Side-chain replacements in a nanobody against a DUF4326 domain-containing protein

The nanobody covers a helical surface of the DUF4326 domain-containing protein, together with the edges of nearby loops. Acidic and nonpolar side chains lie along the helices, and the loops contribute basic ones. All structures here are computed, and each verdict rests on a prediction of interface quality, with no affinity measured.

Target sequence: MCRVLNARIVGKAPAPGRVYVGRPSKWGNPFVIGRDGSRAEVIAKYRAWLSSQPELLDALDELRGRDLVCWCAPHACHGDVLIELANRP

Starting nanobody: QVQLAESGGGLVQAGGSLRLSCAASGRTSSLSSMGWFRQAPGKERDFVAGIVIRIRLEYYADSVKGRFTITRDNYKNTLYLQMDSLKPEDTAVYYCKGTTYDEETGIRDKVWGQGTLVTVSS

A model of the two together, with the target as the first chain:
């Protein structure tokens, strides 16, 4: 089962079966907790925003079957949106 | 090695409807997404609607949401764009786009059709 991992624990360097999805990668969340809302609101904004990003949606298969690395785990983040969409049956 | 062929363009009056088709042939199993773009004279090619094939996610540009519907026939490997409530601003050459992804090599390629002209008269 694919997971969202914390870069503080596993590092952000390229590794088999992992993709870094934090900033400044193309997958990074442009919405900021506080400035743009609560954690839940920022995640909802990311989900809505991603639906209008054809270049990112065209690239979703790059994430299929891979662990996603950012800075948030175990807290919820945009990596949860990406892992759901990329691995949807 | 994917080829795309659009059809269904033509002249239609404002308020009318038109259905575009894009037949995919060749290595169609490598297609990961398909979509429609359009180009008006003197303008850049703009996104209209797309589908991520494996997860069946359909998405639209704001300017066409609620008026256009994208669908795909998996059996025929054909993408459709149902265009309703057409406006003169929708006049453009409409292009079908496919994106392929090879999981073994990580290579992603884009393929375009030749385009089909839609003219919406007032």
């Amino acid at each position: 089962m694919c997971r969202v991992l914390n870069a503080r624990i596993v590092g952000k360097a390229p590794a088999p079966g992992r993709v870094y999805v934090g900033r400044p990668s193309k997958w990074g969340n442009p919405f900021v907790i506080g400035r743009d809302g609560s954690r839940a609101e920022v995640i909802a904004k990311y989900r809505a925003w991603l639906s209008s990003q054809p270049e990112l949606l065209d690239a979703l298969d790059e994430l299929r079957g891979r662990d996603l690395v950012c800075w948030c785990a175990p807290h919820a983040c945009h990596g949860d949106v990406l892992i759901e969409l990329a691995n949807r049956p | 090695q994917v080829q795309l062929a659009e059809s269904g363009g033509g002249l239609v009056q404002a308020g009318g409807s038109l259905r575009l088709s894009c037949a995919a042939s060749g290595r169609t199993s490598s297609l990961s997404s398909m979509g429609w773009f359009r180009q008006a004279p003197g303008k850049e090619r703009d996104f209209v609607a797309g589908i991520v094939i494996r997860i069946r996610l359909e998405y639209y540009a704001d300017s066409v949401k609620g008026r256009f519907t994208i669908t795909r026939d998996n059996y025929k490997n054909t993408l459709y764009l149902q265009m309703d409530s057409l406006k003169p601003e929708d006049t453009a050459v409409y292009y079908c786009k496919g994106t392929t992804y090879d999981e073994e090599t990580g290579i992603r390629d884009k393929v375009w059709g030749q385009g089909t002209l839609v003219t919406v008269s007032s």

Numbering runs sequentially along each chain and follows no antibody scheme. Target residues are always labelled as such, and all others belong to the nanobody. Each candidate is made from, and compared with, the current lead, which is the best design so far and initially the starting nanobody.

The first candidate combines Y59->F in CDR2 with T99->R in CDR3. Y59 rests against target P54 and L57, while T99 only grazes target D58. The pair is predicted to be harmful. The model cannot place this nanobody reliably, so there are no contacts from which to judge either replacement.

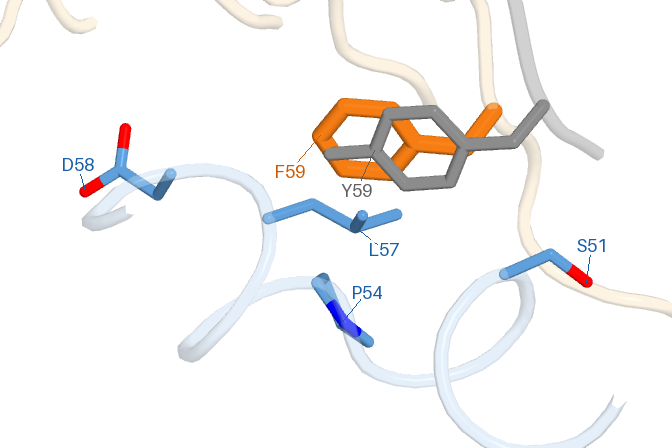
Y59->F beside target S51, P54, L57 and D58, with the old side chain in gray, the new one in orange and target residues in blue. Throughout, dashed lines are the polar contacts of just the one model drawn; the text follows the consensus of the predictions, so the two can differ.

R54->F changes a CDR2 arginine that forms a salt bridge with target D61, hydrogen-bonds to the backbone of target A86 and R88, and lies against the like-charged target R64. This candidate underperforms in silico. Its placement is uncertain, but phenylalanine can supply neither the charge nor the side-chain hydrogen bonds, a loss that probably outweighs any relief of repulsion.

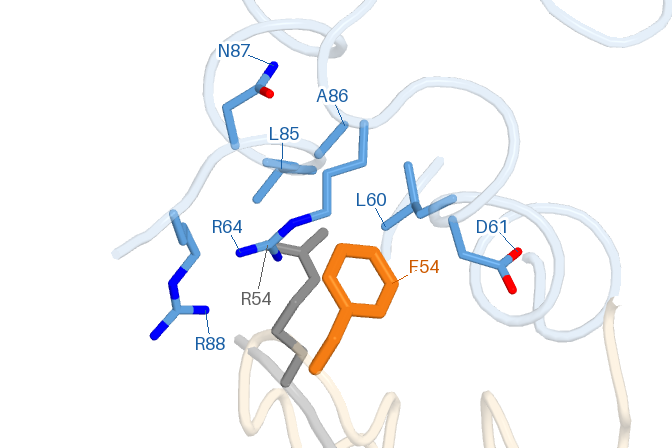
R54->F among target D61, R64, A86 and R88.

The next candidate pairs S32->A in CDR1 with R108->I in CDR3. S32 brushes target D58 and D61. R108 bridges to target E62, hydrogen-bonds to the backbone of target D58, touches target A59 and sits near target K26. Together the replacements are predicted to be very harmful. No dependable complex emerges. Removing a positive charge from this acidic stretch may be costly in this design, although the effects cannot be separated.

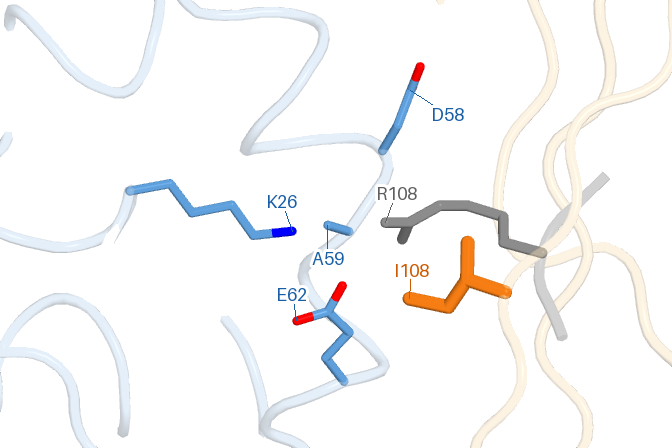
R108->I near target K26, D58, A59 and E62.

T99->R is next combined with K110->Y, also in CDR3. T99 has only its marginal contact with target D58, and K110 forms a salt bridge with target E55. The candidate outperforms the starting nanobody in silico and becomes the current lead. R99 forms salt bridges with target D61 and E62, hydrogen-bonds to the backbone of target D58 and lies along target D58, A59 and D61. Y110 scarcely reaches target D58. S32 settles against target D61, while R54 loses its bridge to that residue and R108 leaves target A59. A long cation among the carboxylates is a plausible source of the gain, but T99->R was also part of an unfavorable pair, so context matters.

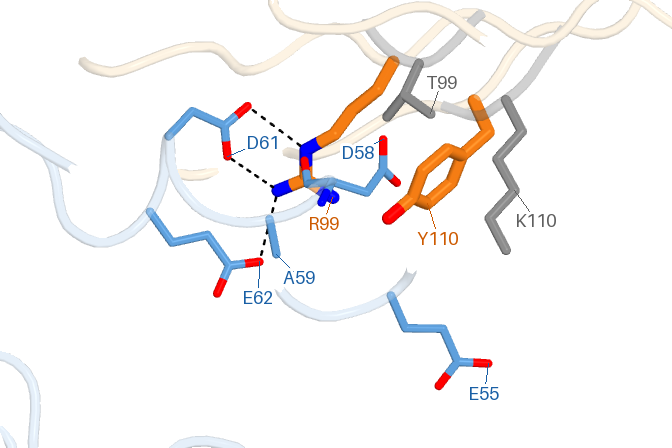
T99->R and K110->Y with target E55, D58, A59, D61 and E62.

R99->H, E103->M and R108->W together alter the charges of CDR3. In the current lead, R99 bridges to target D61 and E62, E103 to target R64, and R108 to target E62. The set is predicted to be harmless but brings no gain, and the lead is unchanged. H99 keeps the hydrogen bond to the backbone of target D58, M103 makes no lasting contact, and W108 lies against target D61 and E62. R54 regains its bridge to target D61. That bridge and the broad tryptophan ring may compensate for the lost charge pairs.

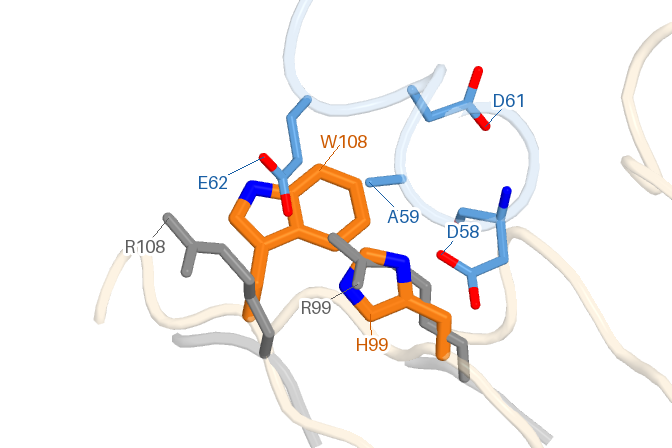
R99->H and R108->W beside target D58, A59, D61 and E62.

S32->A is then made alone, at a serine that now touches and hydrogen-bonds to target D61. The replacement is predicted to be helpful and is carried forward. A32 hardly meets target D61, but CDR2 shifts: V52 gains contact with target D58 and D61, and I55 moves from the target R88 side chain to target L60. R54 gives up its hydrogen bonds to the backbone of target A86 and R88. The smaller side chain may let CDR2 seat better on the helix, which would be worth more than the serine's hydrogen bond.

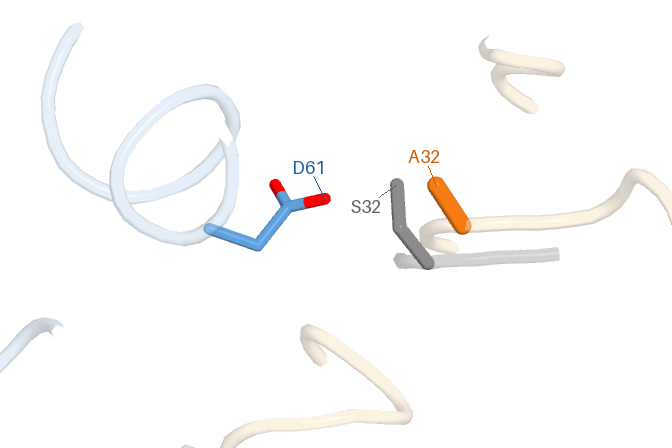
S32->A next to target D61.

Another candidate carries E58->R and Y59->F in CDR2, with Y101->R in CDR3. E58 has no persistent partner, Y59 covers target P54 and L57, and Y101 leans on target E62. It underperforms in silico by a wide margin. R58 remains unengaged, F59 keeps the tyrosine's contacts, and R101 only skims target D61. Contact between position 101 and target E62 is lost, but such small changes do not explain so large a decline.

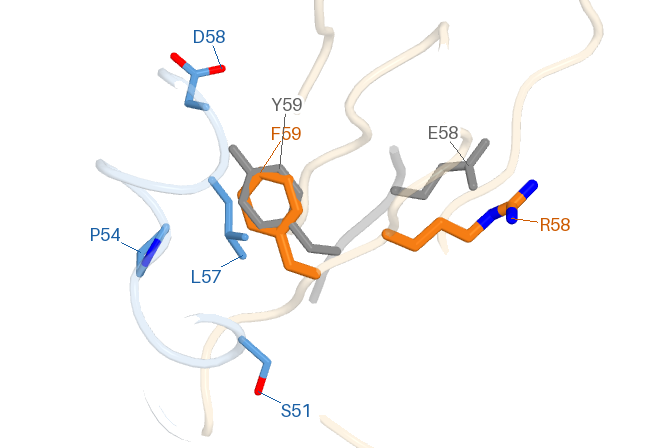
Y59->F and E58->R with target S51, P54, L57 and D58.

R99->D and R108->L replace the arginines facing the acidic helix. R99 now bridges to target D58, D61 and E62, and R108 to target E62. The prediction is that this pair is very harmful. No trustworthy binding arrangement is found. Aspartate would put a negative charge among the carboxylates just as leucine removes a neighboring positive one, so repulsion is a likely cause.

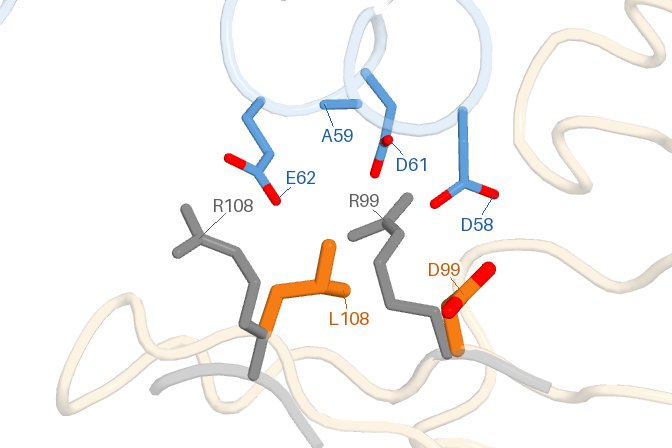
R99->D and R108->L, laid onto the earlier design's pose, near target D58, A59, D61 and E62.

Y59->F and Y101->R return, this time with D109->T in CDR3. Y59 contacts target P54 and L57, Y101 contacts target E62, and D109 has no regular partner. The candidate performs about as well as the current lead in silico and is not adopted. F59 extends to target D58, while R101 and T109 stay off the target. I55 gains contact with target R64, and R99 loses its bridge to target E62. The Y101 contact thus appears dispensable in this setting.

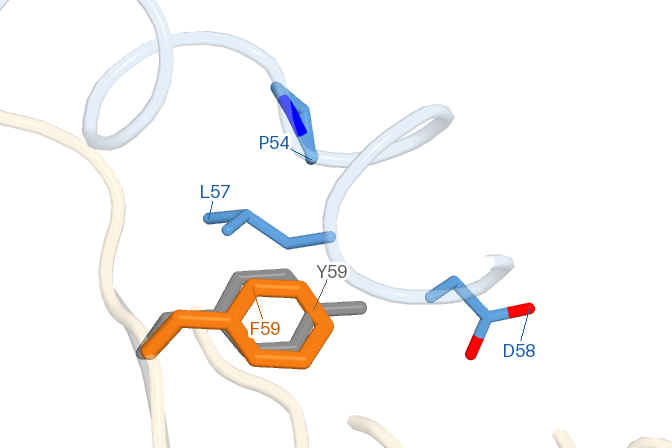
Y59->F against target P54, L57 and D58.

I55->Q changes a CDR2 residue that nestles against target L60, D61 and A86, with its backbone hydrogen-bonded to target R88. This replacement is predicted to be harmful. Q55 adds hydrogen bonds to target D61 and the backbone of target A86, and R54 bridges to target D61 again. However, Q55 leaves target L60, V52 loses target D58 and D61, and nanobody L57 parts from target L57. The new polar bonds apparently do not repay the lost nonpolar packing.

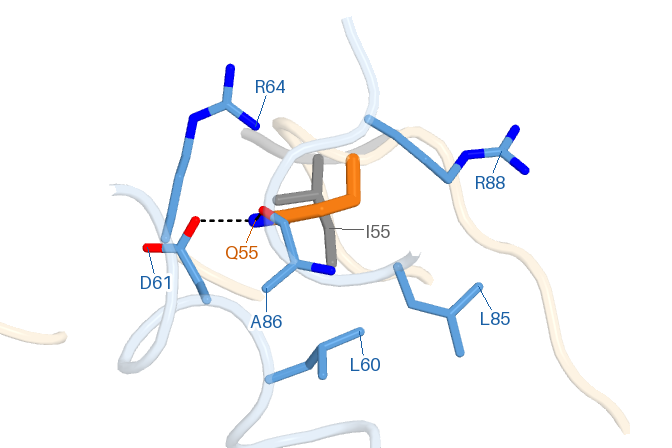
I55->Q among target L60, D61, A86 and R88.

R108->N, made alone, replaces an arginine that bridges to target E62. It is predicted to be harmless, with no advantage, so R108 stays. N108 does not engage the target, and R99 and Y101 also lose their contacts with target E62. Meanwhile I55 reaches target R64, and Y59 hydrogen-bonds to the backbone of target P54. With R99 present, pairing with target E62 seems to be optional.

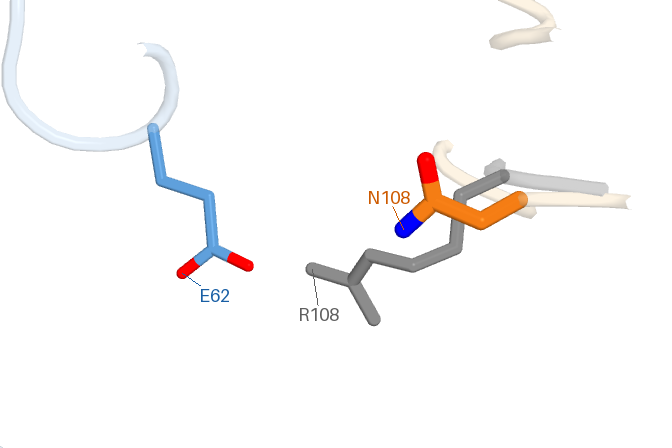
R108->N near target E62.

The following candidate combines S33->T in CDR1 with R108->Y and Y110->R. S33 hydrogen-bonds to target D58, R108 bridges to target E62, and Y110 just brushes target D58. In silico, it greatly underperforms the current lead. T33 keeps the hydrogen bond and presses against target D58, Y108 touches target E62, and R110 finds no partner. V52 loses target D58 and D61, and I55 slips from target L60 toward target R88. This reverses the CDR2 shift seen with S32->A and may explain the decline, though no single replacement can be blamed.

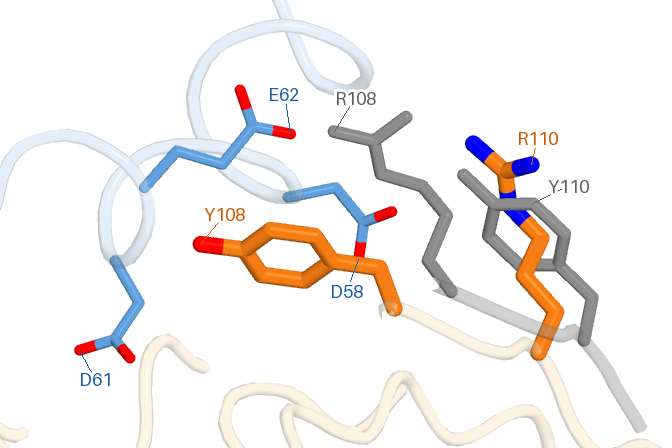
R108->Y and Y110->R with target D58, D61 and E62.

I53->F, E58->R and Y59->F all fall in CDR2. Neither I53 nor E58 has a stable contact with the target, and Y59 lies over target P54 and L57. The combination is predicted to be helpful, and all three replacements enter the current lead. F53 and R58 remain out of contact, F59 additionally reaches target D58, and R99 lies less closely against that residue. These contacts do not account for the gain. An effect on loop shape is possible, though E58->R and Y59->F also appeared together in a much poorer candidate.

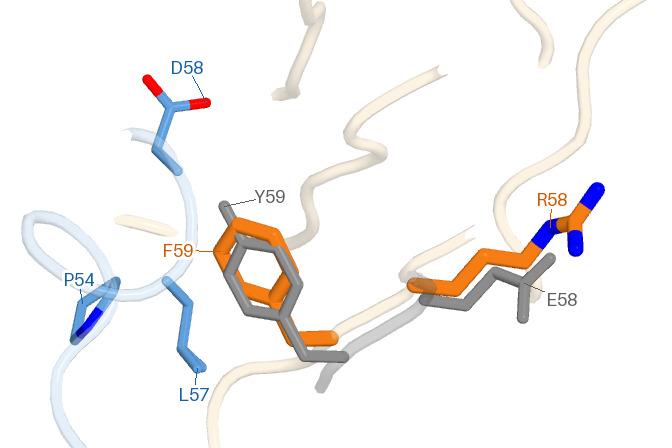
Y59->F and E58->R beside target P54, L57 and D58.

F59->Y restores the hydroxyl to a ring that touches target P54, L57 and D58. The reversal is predicted to be harmless, without improving on the lead, which keeps F59. Y59 preserves the ring contacts and adds hydrogen bonds to the backbone of target P54 and D58. Either aromatic residue seems adequate, which suggests that the preceding gain owes more to I53->F, E58->R or both.

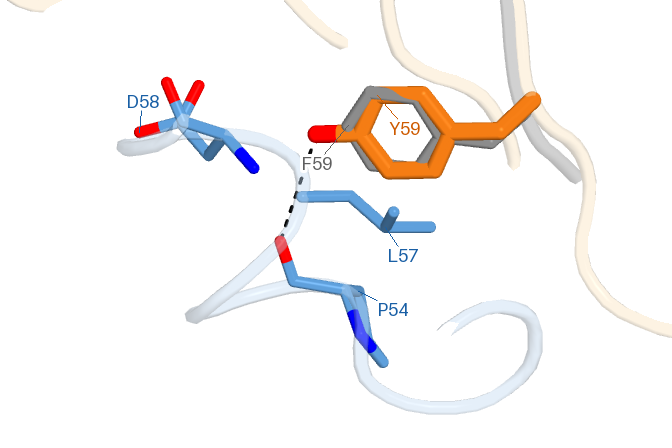
F59->Y over target P54, L57 and D58.

R99->H is now made alone. The arginine bridges to target D58, D61 and E62 and hydrogen-bonds to the backbone of target D58. A large harmful effect is predicted. H99 touches and hydrogen-bonds to target D58 but forms no salt bridge. R54 resumes its bridge to target D61, and I55 loses contact with that residue. Histidine, shorter and mostly neutral, probably cannot span the acidic cluster. Its earlier tolerance came in a different design that included W108 and M103, which may have offset the loss.

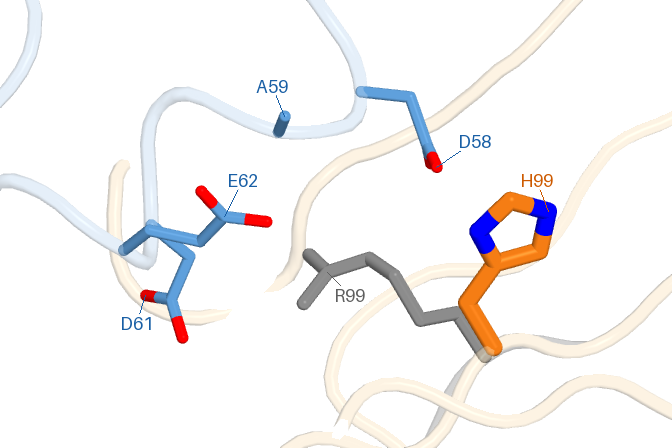
R99->H facing target D58, A59, D61 and E62.

A32->D replaces an alanine at the very edge of contact with target D61. The candidate underperforms severely in silico. The model gives no credible placement, probably because the larger, negatively charged side chain would crowd and repel target D61.

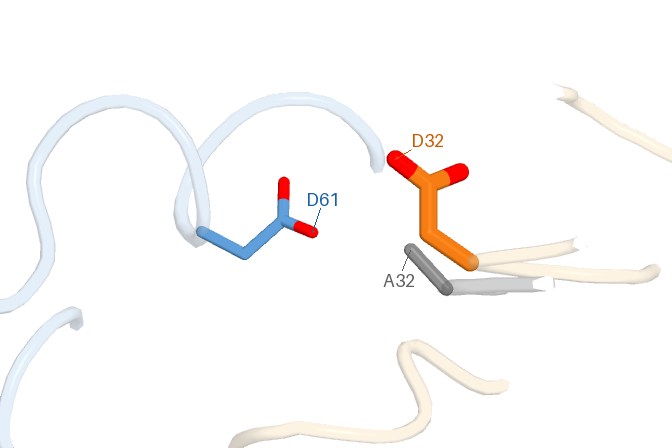
A32->D next to target D61.

F59->Y is also paired with R99->V. F59 rests on target P54, L57 and D58, while R99 bridges to target D58, D61 and E62. This pair is predicted to be strongly harmful. Y59 retains target P54 and L57, but V99 makes only glancing contact with target D58. R108 gains a bridge to target D61 and a hydrogen bond to the backbone of target D58, while E103 loses its backbone hydrogen bond to target R66. Because F59->Y alone is neutral, the loss of R99 is the likely cause, and R108 does not appear to substitute for it.

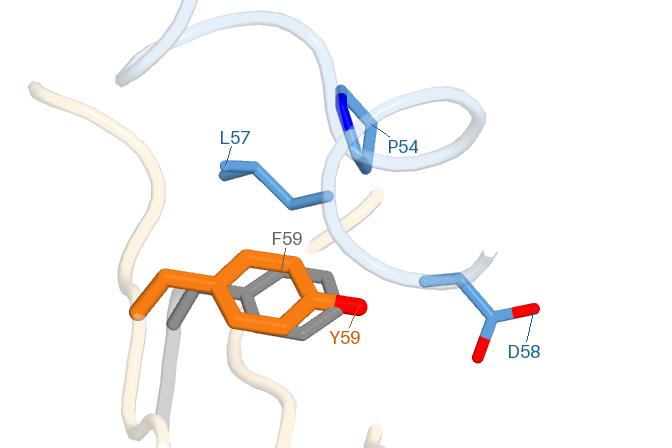
F59->Y with target P54, L57 and D58.

The best design overall carries S32->A, I53->F, E58->R, Y59->F, T99->R and K110->Y. It far outperforms the starting nanobody in silico, and its interface is predicted with confidence.

Final nanobody: QVQLAESGGGLVQAGGSLRLSCAASGRTSSLASMGWFRQAPGKERDFVAGIVFRIRLRFYADSVKGRFTITRDNYKNTLYLQMDSLKPEDTAVYYCKGRTYDEETGIRDYVWGQGTLVTVSS

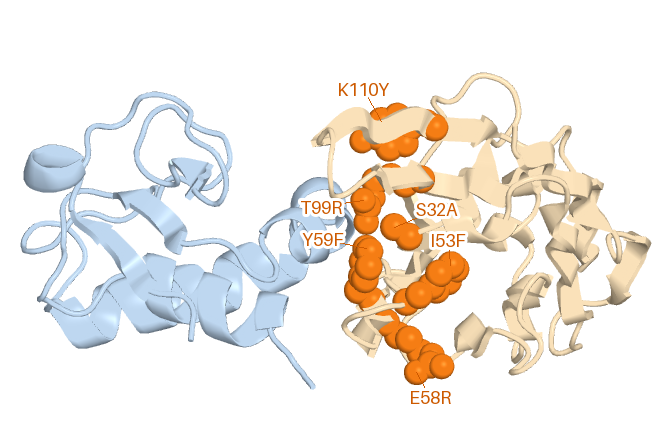
The whole final complex, with the target in pale blue, the nanobody in pale orange and side chains that differ from the start as orange spheres.

For this target, the predictions favor a long, positively charged side chain at nanobody position 99, facing target D58, D61 and E62. They favor a small, uncharged residue at position 32 and a nonpolar one at position 55, which lets I55 meet target L60 and A86 while V52 sits against the helix. Position 59 accepts either phenylalanine or tyrosine over target P54 and L57, flanked by nanobody F47 and L57. The best design also keeps the hydrogen bond from S33 to target D58 and backbone hydrogen bonds to target R66 and R88. The R108 salt bridge appears dispensable in the presence of R99, and F53, R58 and Y110 are supported only as parts of combinations.

The predictions argue against acidic residues at positions 32 and 99, a shorter side chain at 99 without compensating changes, phenylalanine in place of R54, and trading the nonpolar contacts of I55 for extra hydrogen bonds.